# A nanobody against the sulfurtransferase TusA

The surface of TusA covered by this nanobody was a stretch of β-sheet with nonpolar side chains exposed on its face, bordered by lysine- and arginine-bearing loops and a short helix near the N-terminus. All structures and outcomes described here were computed, so every statement about binding is a prediction from a model and not a measurement.

Target sequence: MKKIFEKKRNILDLRGLYCPDVVSSLRKTMRNIKNGDIILVISDDISIKQDIQYFCNFMGHNILDYHDKYIPFRYLLKRGSSTIT

Starting nanobody: QVQLVESGGGVVQTGDSLMLSCTVSGHTSSINILGWFRQTPRKQREFVAAILVSFDIEIYGNSVKGRFTVSRDNAKNMVYLRMNSLKPEDTAVYFCAVNTEEDSWSLEPEDLSYWGQGTQVTVSS

The predicted pose of the binder on its target:
């Protein structure tokens, strides 16, 4: 039994993607999780922070936290109750 | 309720390799981060490397990227740090640490929940 290391969470891996593929991936992923679900988004590209900020603001999702000091960069998002698809 | 014990420290020469181990025991519903940190006298603890547990993603500090490798053995509840191409600047006490807060992925030392007692690594020139 390896219970200490076995917890799973939602993740979106954006490493190697460029805009507009970043936004398309965000939209598809957030549509496929439930309202209030939390997802970790990762990237090696600092420039996607602005894309994530705009996307979450437009779609009504929350950025709970981010860590952009070390690669991969990490953004913790919470799905809102948006009706925009 | 988590105990961490480091081992494998010692004195080595510049250019040598060394592997540290950390045994993780106790009871928790989750661990988000398995991390290695180091501290020299008169300095704050410095991030070295970590694993984001749920994602198996490795993160490295800038000064060790390409030289150090973090890994784990789930069957043994062990975390490892393989250190290659060691330099005198790598001399420090190395700590393993974990974060068990559900929504935290911070690598800042003040945000880590549990710490080991540390193991000394000394790299001679």
């Amino acid at each position: 039994m390896k219970k200490i290391f076995e917890k799973k969470r939602n993740i979106l891996d954006l490493r190697g993607l460029y805009c507009p593929d970043v936004v398309s991936s965000l939209r598809k992923t957030m549509r496929n999780i439930k309202n209030g679900d939390i997802i970790l988004v990762i990237s090696d590209d600092i420039s996607i922070k602005q894309d994530i900020q705009y996307f979450c603001n437009f779609m009504g999702h929350n950025i709970l936290d981010y860590h952009d000091k070390y690669i991969p960069f990490r953004y913790l998002l919470k799905r809102g109750s948006s009706t925009i698809t | 309720q988590v105990q961490l014990v480091e081992s494998g420290g010692g004195v080595v020469q510049t250019g040598d390799s060394l592997m540290l181990s950390c045994t993780v025991s106790g009871h928790t519903s989750s661990i988000n981060i398995l991390g290695w940190f180091r501290q020299t006298p008169r300095k704050q603890r410095e991030f070295v490397a970590a694993i984001l547990v749920s994602f198996d993603i490795e993160i490295y500090g800038n000064s060790v990227k390409g030289r150090f490798t973090v890994s784990r053995d789930n069957a043994k509840n062990m975390v490892y740090l393989r250190m290659n191409s060691l330099k005198p600047e790598d001399t420090a006490v190395y700590f393993c640490a974990v974060n068990t807060e559900e929504d935290s992925w911070s690598l800042e030392p003040e945000d880590l929940s549990y710490w080991g007692q540390g193991t000394q690594v000394t790299v001679s020139s």

Residues are numbered sequentially along each chain, without an antibody numbering scheme. In the starting model, the binder's CDR1 and nearby framework lay against the target's Ile4, Phe5 and Lys7. CDR2 stretched from the target's Arg9 loop across Leu40 and Ile42 to Arg74, while CDR3 reached Leu76, His67 and Lys69. Each candidate was made from the best design so far, the incumbent, and compared with it.

## CDR1 and CDR2 along the helix and sheet

I59F, in CDR2, was predicted to weaken binding. The binder's Ile59 had rested on the target's Pro72 and Arg74, and with phenylalanine there the complex could not be modeled reliably. A rigid ring may have been too bulky for a site that accommodated a compact branched chain.

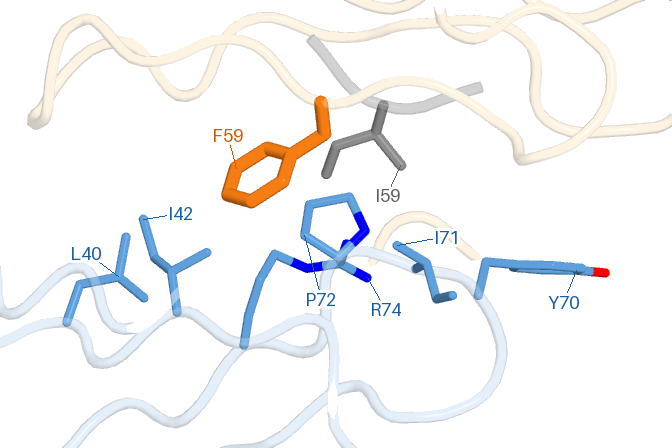
The I59F substitution near the target's Pro72 and Arg74, with the old side chain in gray, the new one in orange and target residues in blue. Here and below, any dashes link polar atoms that lie close in one sampled model; the description keeps to bonds found in a majority of the models.

The calculation disfavored N32Q/L34E/F55Y/E108Q, which yielded no dependable pose. In the incumbent, Asn32 had grazed the target's Arg9, Leu34 had lain on Phe5, Phe55 had covered Arg9, Asn10, Ile11 and Leu40, and Glu108 had paired with Lys69. Placing a charge beside an aromatic ring and neutralizing a salt bridge were both plausible costs, but the four substitutions could not be separated.

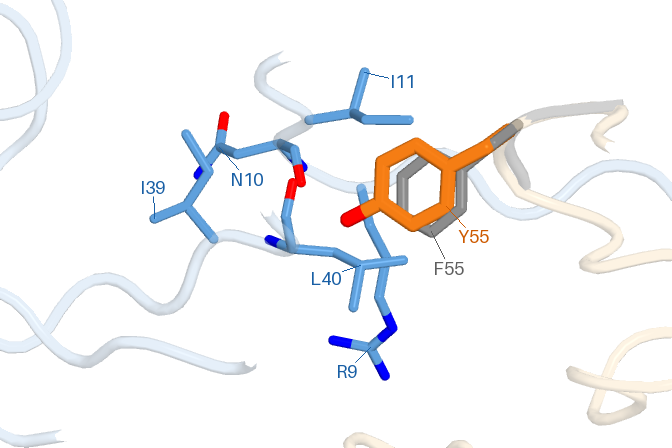
F55Y beside the target's Arg9, Asn10, Ile11 and Leu40, with the variant laid onto the earlier design's pose.

L34I left predicted binding essentially unchanged. The isoleucine only brushed the target's Phe5, against which leucine had packed, suggesting that a snug fit at this spot mattered little. The substitution was not kept.

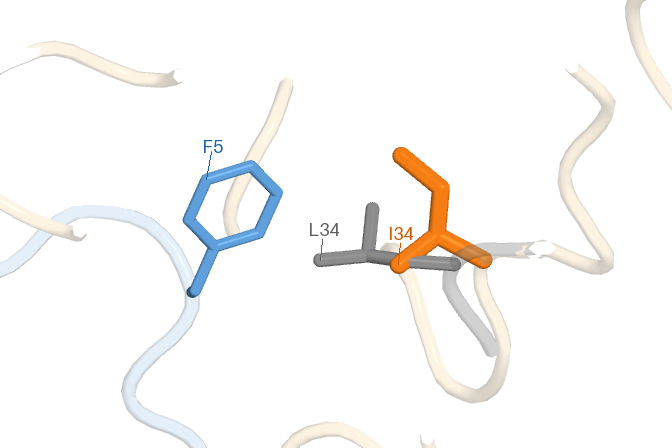
L34I next to the target's Phe5.

S54E, in CDR2, was likewise neutral in the calculation and was not retained. Serine had hydrogen-bonded to the backbone of the target's Lys7 and lain against Lys8 and Arg9, whereas glutamate packed on Arg9 and formed a salt bridge with it. Elsewhere the binder's Ile59 reached the target's Tyr70, and its Ser106 lost a backbone hydrogen bond to His67. The new ion pair apparently did no more than offset what was given up.

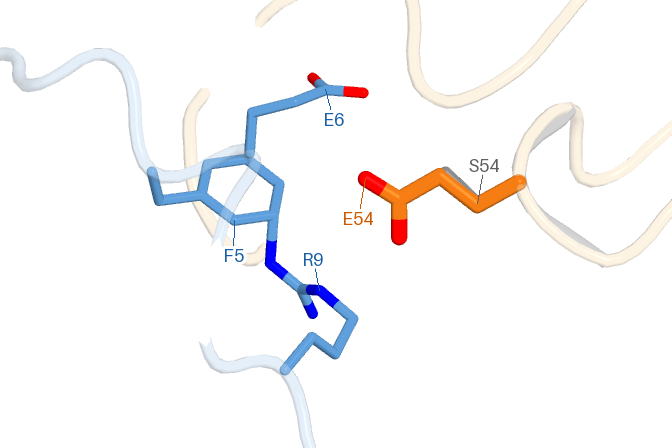
S54E with the target's Phe5, Glu6 and Arg9, the old binder laid onto the new pose.

## CDR3 across the sheet and its basic rim

E108D was predicted to diminish binding. The binder's Glu108 had formed a salt bridge with the target's Lys69, and the aspartate variant could not be placed with confidence. Aspartate keeps the charge but is one methylene shorter, so reach may have mattered as well as charge.

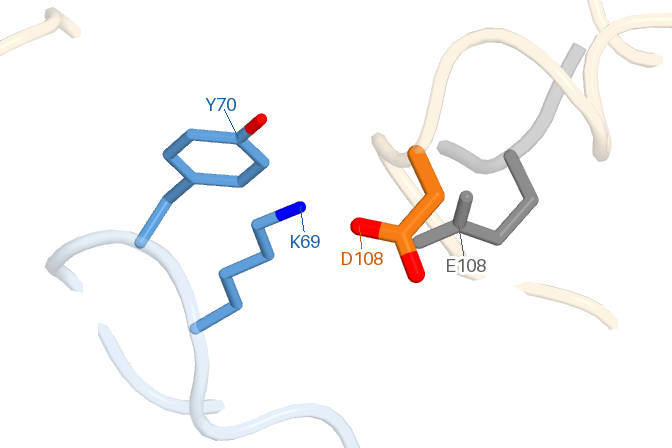
E108D near the target's Lys69 and Tyr70.

With E102P, predicted binding stayed about level, and the incumbent stood. Proline gave up the glutamate's salt bridge to the target's Arg9 and made no persistent contact, while the binder's Asn32 gained a hydrogen bond to that arginine. Exposed ion pairs compete with water and often contribute little, which may be why this one was dispensable.

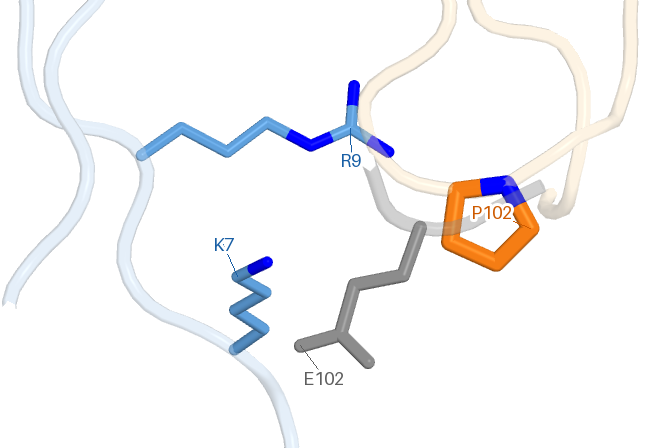
E102P near the target's Lys7 and Arg9.

D103W was predicted to boost binding, and this candidate became the incumbent. Aspartate had only skimmed the target's Arg9, Ile38 and Leu76, but tryptophan packed against Ile38. The binder's Asn32 also gained a hydrogen bond to Arg9, and the backbone of its Trp105 gained one to Arg74. A broad indole probably suited this largely nonpolar patch better than a carboxylate, which is costly to strip of water.

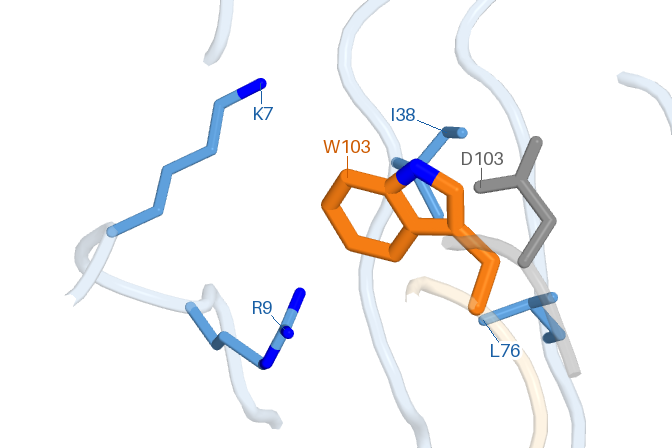
D103W among the target's Arg9, Ile38 and Leu76.

The calculation favored W105I, which was carried forward. The binder's Trp105 had lain on the target's Arg9 and Leu40, with its backbone bonded to Arg74. Isoleucine kept Leu40 and packed on Asp65, His67 and Arg74. The backbone bond was lost, as were the binder's contacts from Asn32 to Arg9, Leu52 to Arg74 and Ile59 to Pro72. The smaller side chain seemingly seated well enough between the strands to outweigh those losses.

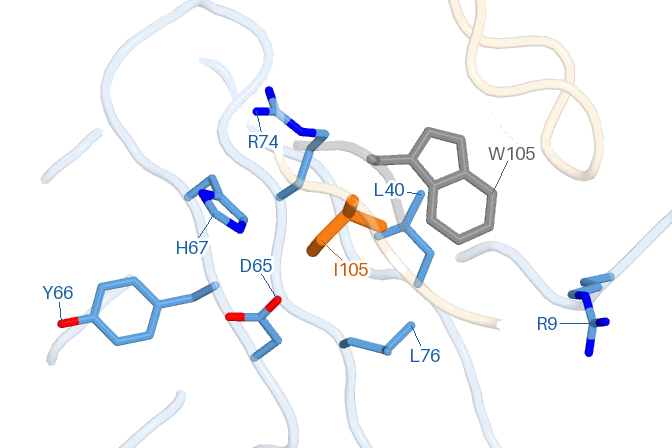
W105I among the target's Leu40, Asp65, His67 and Arg74.

## The Phe5 edge and the Leu40 patch

For L34Y, the prediction was weaker binding. Tyrosine lost the leucine's contact with the target's Phe5, and the nanobody shifted. The binder's Val24 and Thr28 left the target's Ile4, and its Val53 left Phe5, while its Phe55, Ile59 and Asn62 picked up Leu76, Pro72 and Ile71, respectively. Since isoleucine had been tolerated here, the larger, more polar ring may have disturbed the seating of this edge.

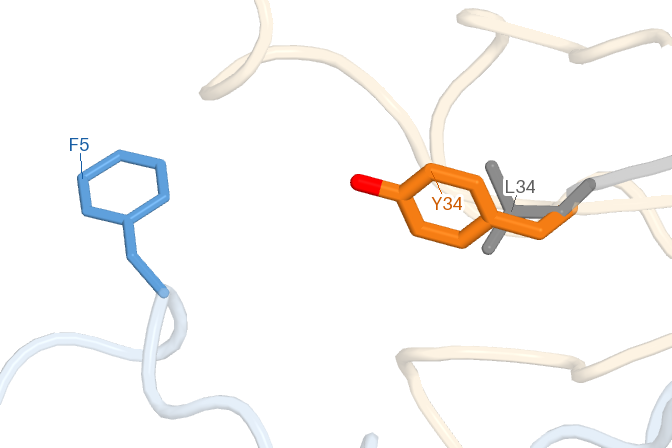
L34Y near the target's Phe5.

F55Y/N99D/W103D/I105W was strongly disfavored by the calculation and gave no reliable pose. It reversed both adopted substitutions, removing Trp103 from the target's Arg9, Ile38 and Leu76, and Ile105 from its site beside Leu40. Those reversals were likely contributors. The effects of changing the binder's Phe55 and its Asn99, which had no lasting target contact, could not be read separately.

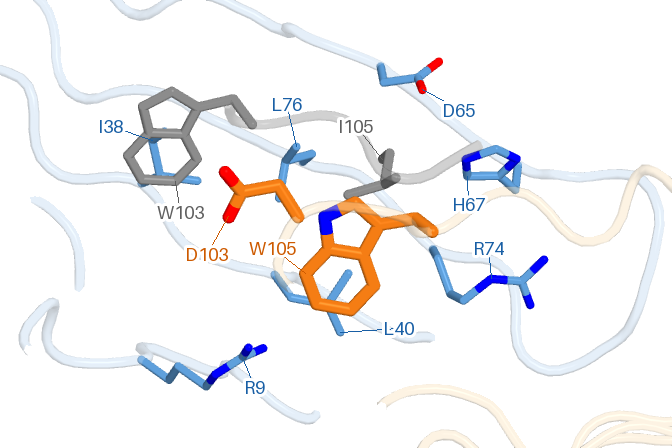
I105W and W103D near the target's Ile38, Leu40, His67 and Leu76.

L52Y/S54L/I59L/I105L was predicted to diminish binding. Tyr52 packed on the target's Leu40 and hydrogen-bonded to Arg74, both of which leucine had merely grazed, and Leu59 added Pro72 to its Arg74 contact. Leu105 traded packing on Asp65 and His67 for Tyr75 and Leu76, with a backbone bond to Asp65. However, Leu54 lacked the main-chain hydrogen bond that serine had made with the target's Arg9, and the pose shifted, breaking contacts with Ile4 and Phe5. The local gains evidently did not compensate, although no single substitution could be blamed.

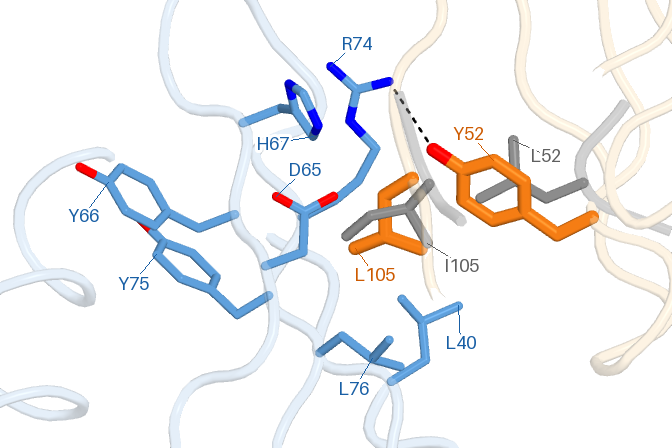
I105L and L52Y near the target's Leu40, Asp65, Arg74 and Leu76.

F55Y alone was predicted to strengthen binding and gave the next incumbent. Tyrosine covered the target's Arg9, Asn10, Ile11 and Leu40 just as phenylalanine had, and the binder's Trp103 lost touch with Leu76, so the contacts did not explain the gain. A hydroxyl may suit the polar border of this patch. The same substitution had appeared in two disfavored combinations, showing how a group can conceal the merit of one member.

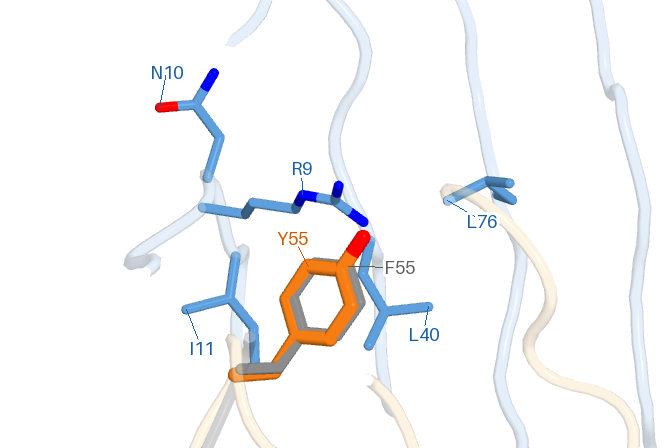
F55Y against the target's Arg9, Asn10, Ile11 and Leu40.

## The Arg9 and Tyr70 loops

Predicted binding fell sharply with S29I/Y55F/S106T/L107F. Phe55 lay on the target's Leu40 and Leu76, having left Arg9, Asn10 and Ile11. The binder also lost Ser54's packing on Arg9, Glu102's backbone bond to it, and Ile59's contact with Arg74. Ile29 made no steady contact, while Thr106 and Phe107 turned glancing contacts into packing on His67 and Arg74, and Ile105 gained a backbone bond to Arg74. Release of the Arg9 loop was a plausible cause, though it could not be assigned to one substitution.

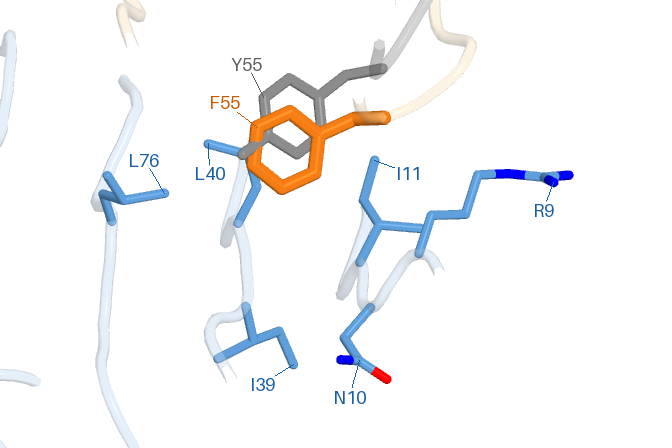
Y55F near the target's Arg9, Ile11, Leu40 and Leu76.

S54G/E102P/L107V/L112M was favored by the calculation, and all four substitutions passed into the incumbent. Gly54 shed serine's packing on the target's Lys7 and Arg9, and Pro102 shed the salt bridge, yet both kept backbone hydrogen bonds to Arg9. Val107 packed on the target's Tyr70, which leucine had only brushed, and position 112 still made no steady contact. The binder's Lys65 reached Ile71, its Ile105 added Leu76 and a backbone bond to Arg74, and its Arg72 left Phe5. Closer seating of CDR3 might explain the result, but the credit belonged to the set, particularly as E102P alone had been neutral earlier.

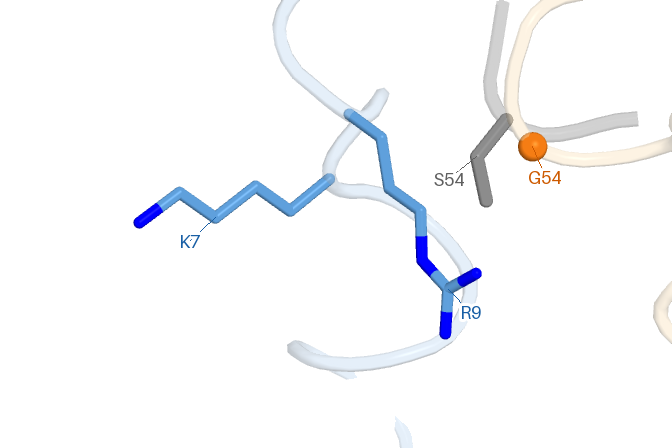
S54G beside the target's Lys7 and Arg9.

L52I/Y55R/I57N/S106F was predicted to weaken binding severely, and no trustworthy pose emerged. The binder's Leu52 and Ser106 had made only light contacts, but its Tyr55 had spanned the patch from Arg9 to Leu40, and its Ile57 had rested on the target's Ile42. An arginine close to the target's Arg9 and an amide against Ile42 were both chemically poor matches, though neither was tested alone.

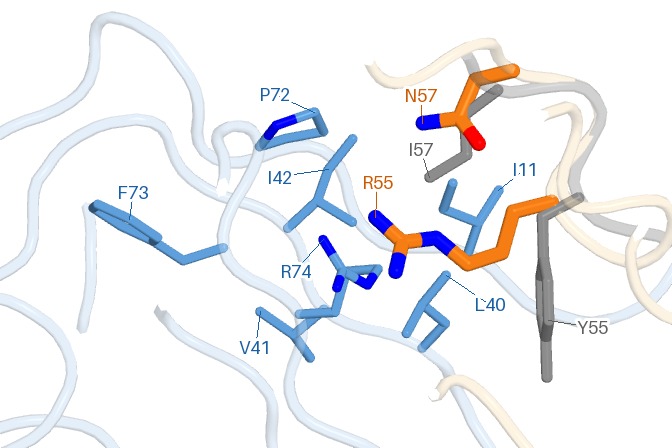
Y55R and I57N near the target's Ile11, Leu40 and Ile42, with the variant laid onto the earlier design's pose.

The calculation also disfavored Y55D. Aspartate formed a salt bridge with the target's Arg9 and still touched Leu40, but no longer covered Asn10 and Ile11. The binder's Gly54 and Pro102 lost their backbone bonds to Arg9, and its Lys65 left Ile71. In return, its Trp103 made a backbone bond to Arg9 and its Ile57 reached Ile11 and Pro72. An ion pair appeared to be a poor exchange for a ring spanning the patch.

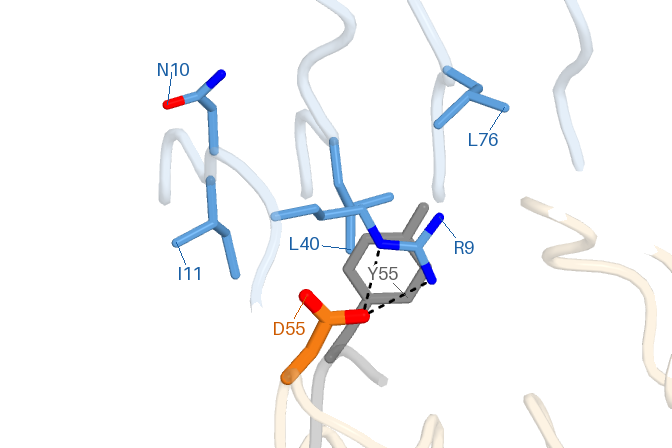
Y55D near the target's Arg9, Asn10, Ile11 and Leu40.

## The helical margin and the sheet

S29N, in CDR1, made no appreciable difference to predicted binding and was not adopted. Serine had grazed the target's Phe5, asparagine grazed Ile4, and the binder's Lys65 lost its contact with Ile71. A position this peripheral probably had little to discriminate between two small polar side chains.

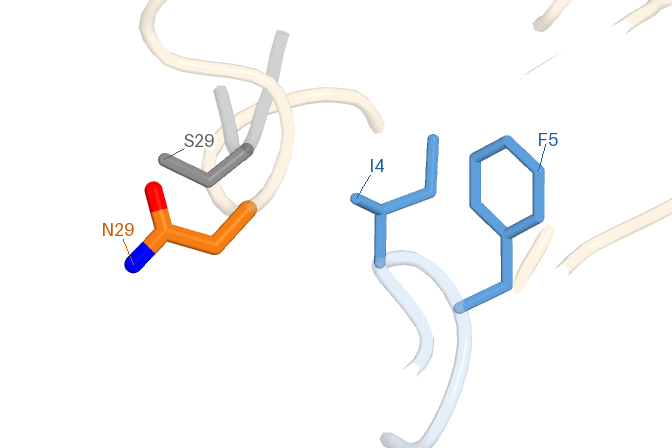
S29N near the target's Ile4 and Phe5.

S29D/G54L/I59R/I105V was predicted to diminish binding greatly and left the pose uncertain. Besides charging the peripheral position 29, it put bulk at the binder's Gly54, whose backbone had bonded to the target's Arg9. It also placed a positive charge where Ile59 had met the target's Arg74, and shortened the well-seated Ile105. Crowding, repulsion and lost packing were all possible causes.

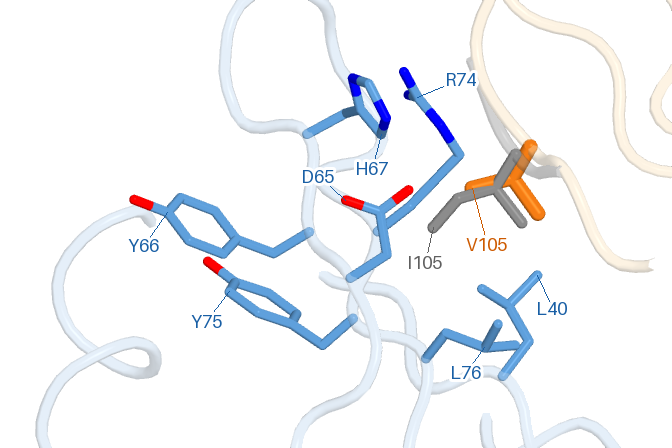
I105V near the target's Leu40, His67, Arg74 and Leu76, with the variant laid onto the earlier design's pose.

## The complete interface

The best design overall was the incumbent established by S54G/E102P/L107V/L112M, which also carried D103W, W105I and F55Y. It was predicted to bind far more strongly than the starting nanobody, and its interface was modeled with confidence.

Final nanobody: QVQLVESGGGVVQTGDSLMLSCTVSGHTSSINILGWFRQTPRKQREFVAAILVGYDIEIYGNSVKGRFTVSRDNAKNMVYLRMNSLKPEDTAVYFCAVNTEPWSISVEPEDMSYWGQGTQVTVSS

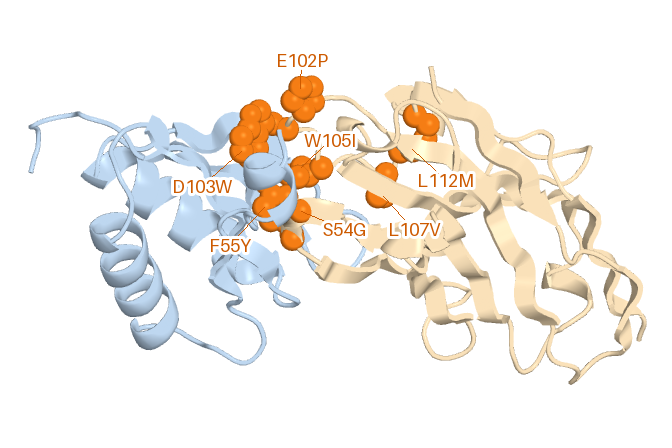
The final complex, with the target in pale blue, the binder in pale orange and the side chains that differ from the start as orange spheres.

The predictions favored a binder that covered the nonpolar face of the TusA sheet with side chains sized to each site. The best-supported choices were tyrosine at binder position 55, over the target's Arg9, Asn10, Ile11 and Leu40; tryptophan at 103, against Arg9 and Ile38; and isoleucine at 105, among Leu40, Asp65, His67, Arg74 and Leu76. Around them, the binder's Ile57 and Ile59 rested on the target's Ile42 and Arg74, its Phe47 and Val107 on Tyr70, and its Lys65 on Ile71. The binder's Gly54 and Pro102 held Arg9 through the backbone, although they and Val107 were favored only as part of a group.

The calculation preferred glutamate to aspartate at binder position 108, opposite the target's Lys69, but showed no benefit from side-chain salt bridges to Arg9. It argued against phenylalanine at 59, tyrosine at 34, aspartate at 55 or 103, and tryptophan at 105. Candidates that put arginine in CDR2, facing this already basic surface, were also strongly disfavored, though always alongside other substitutions.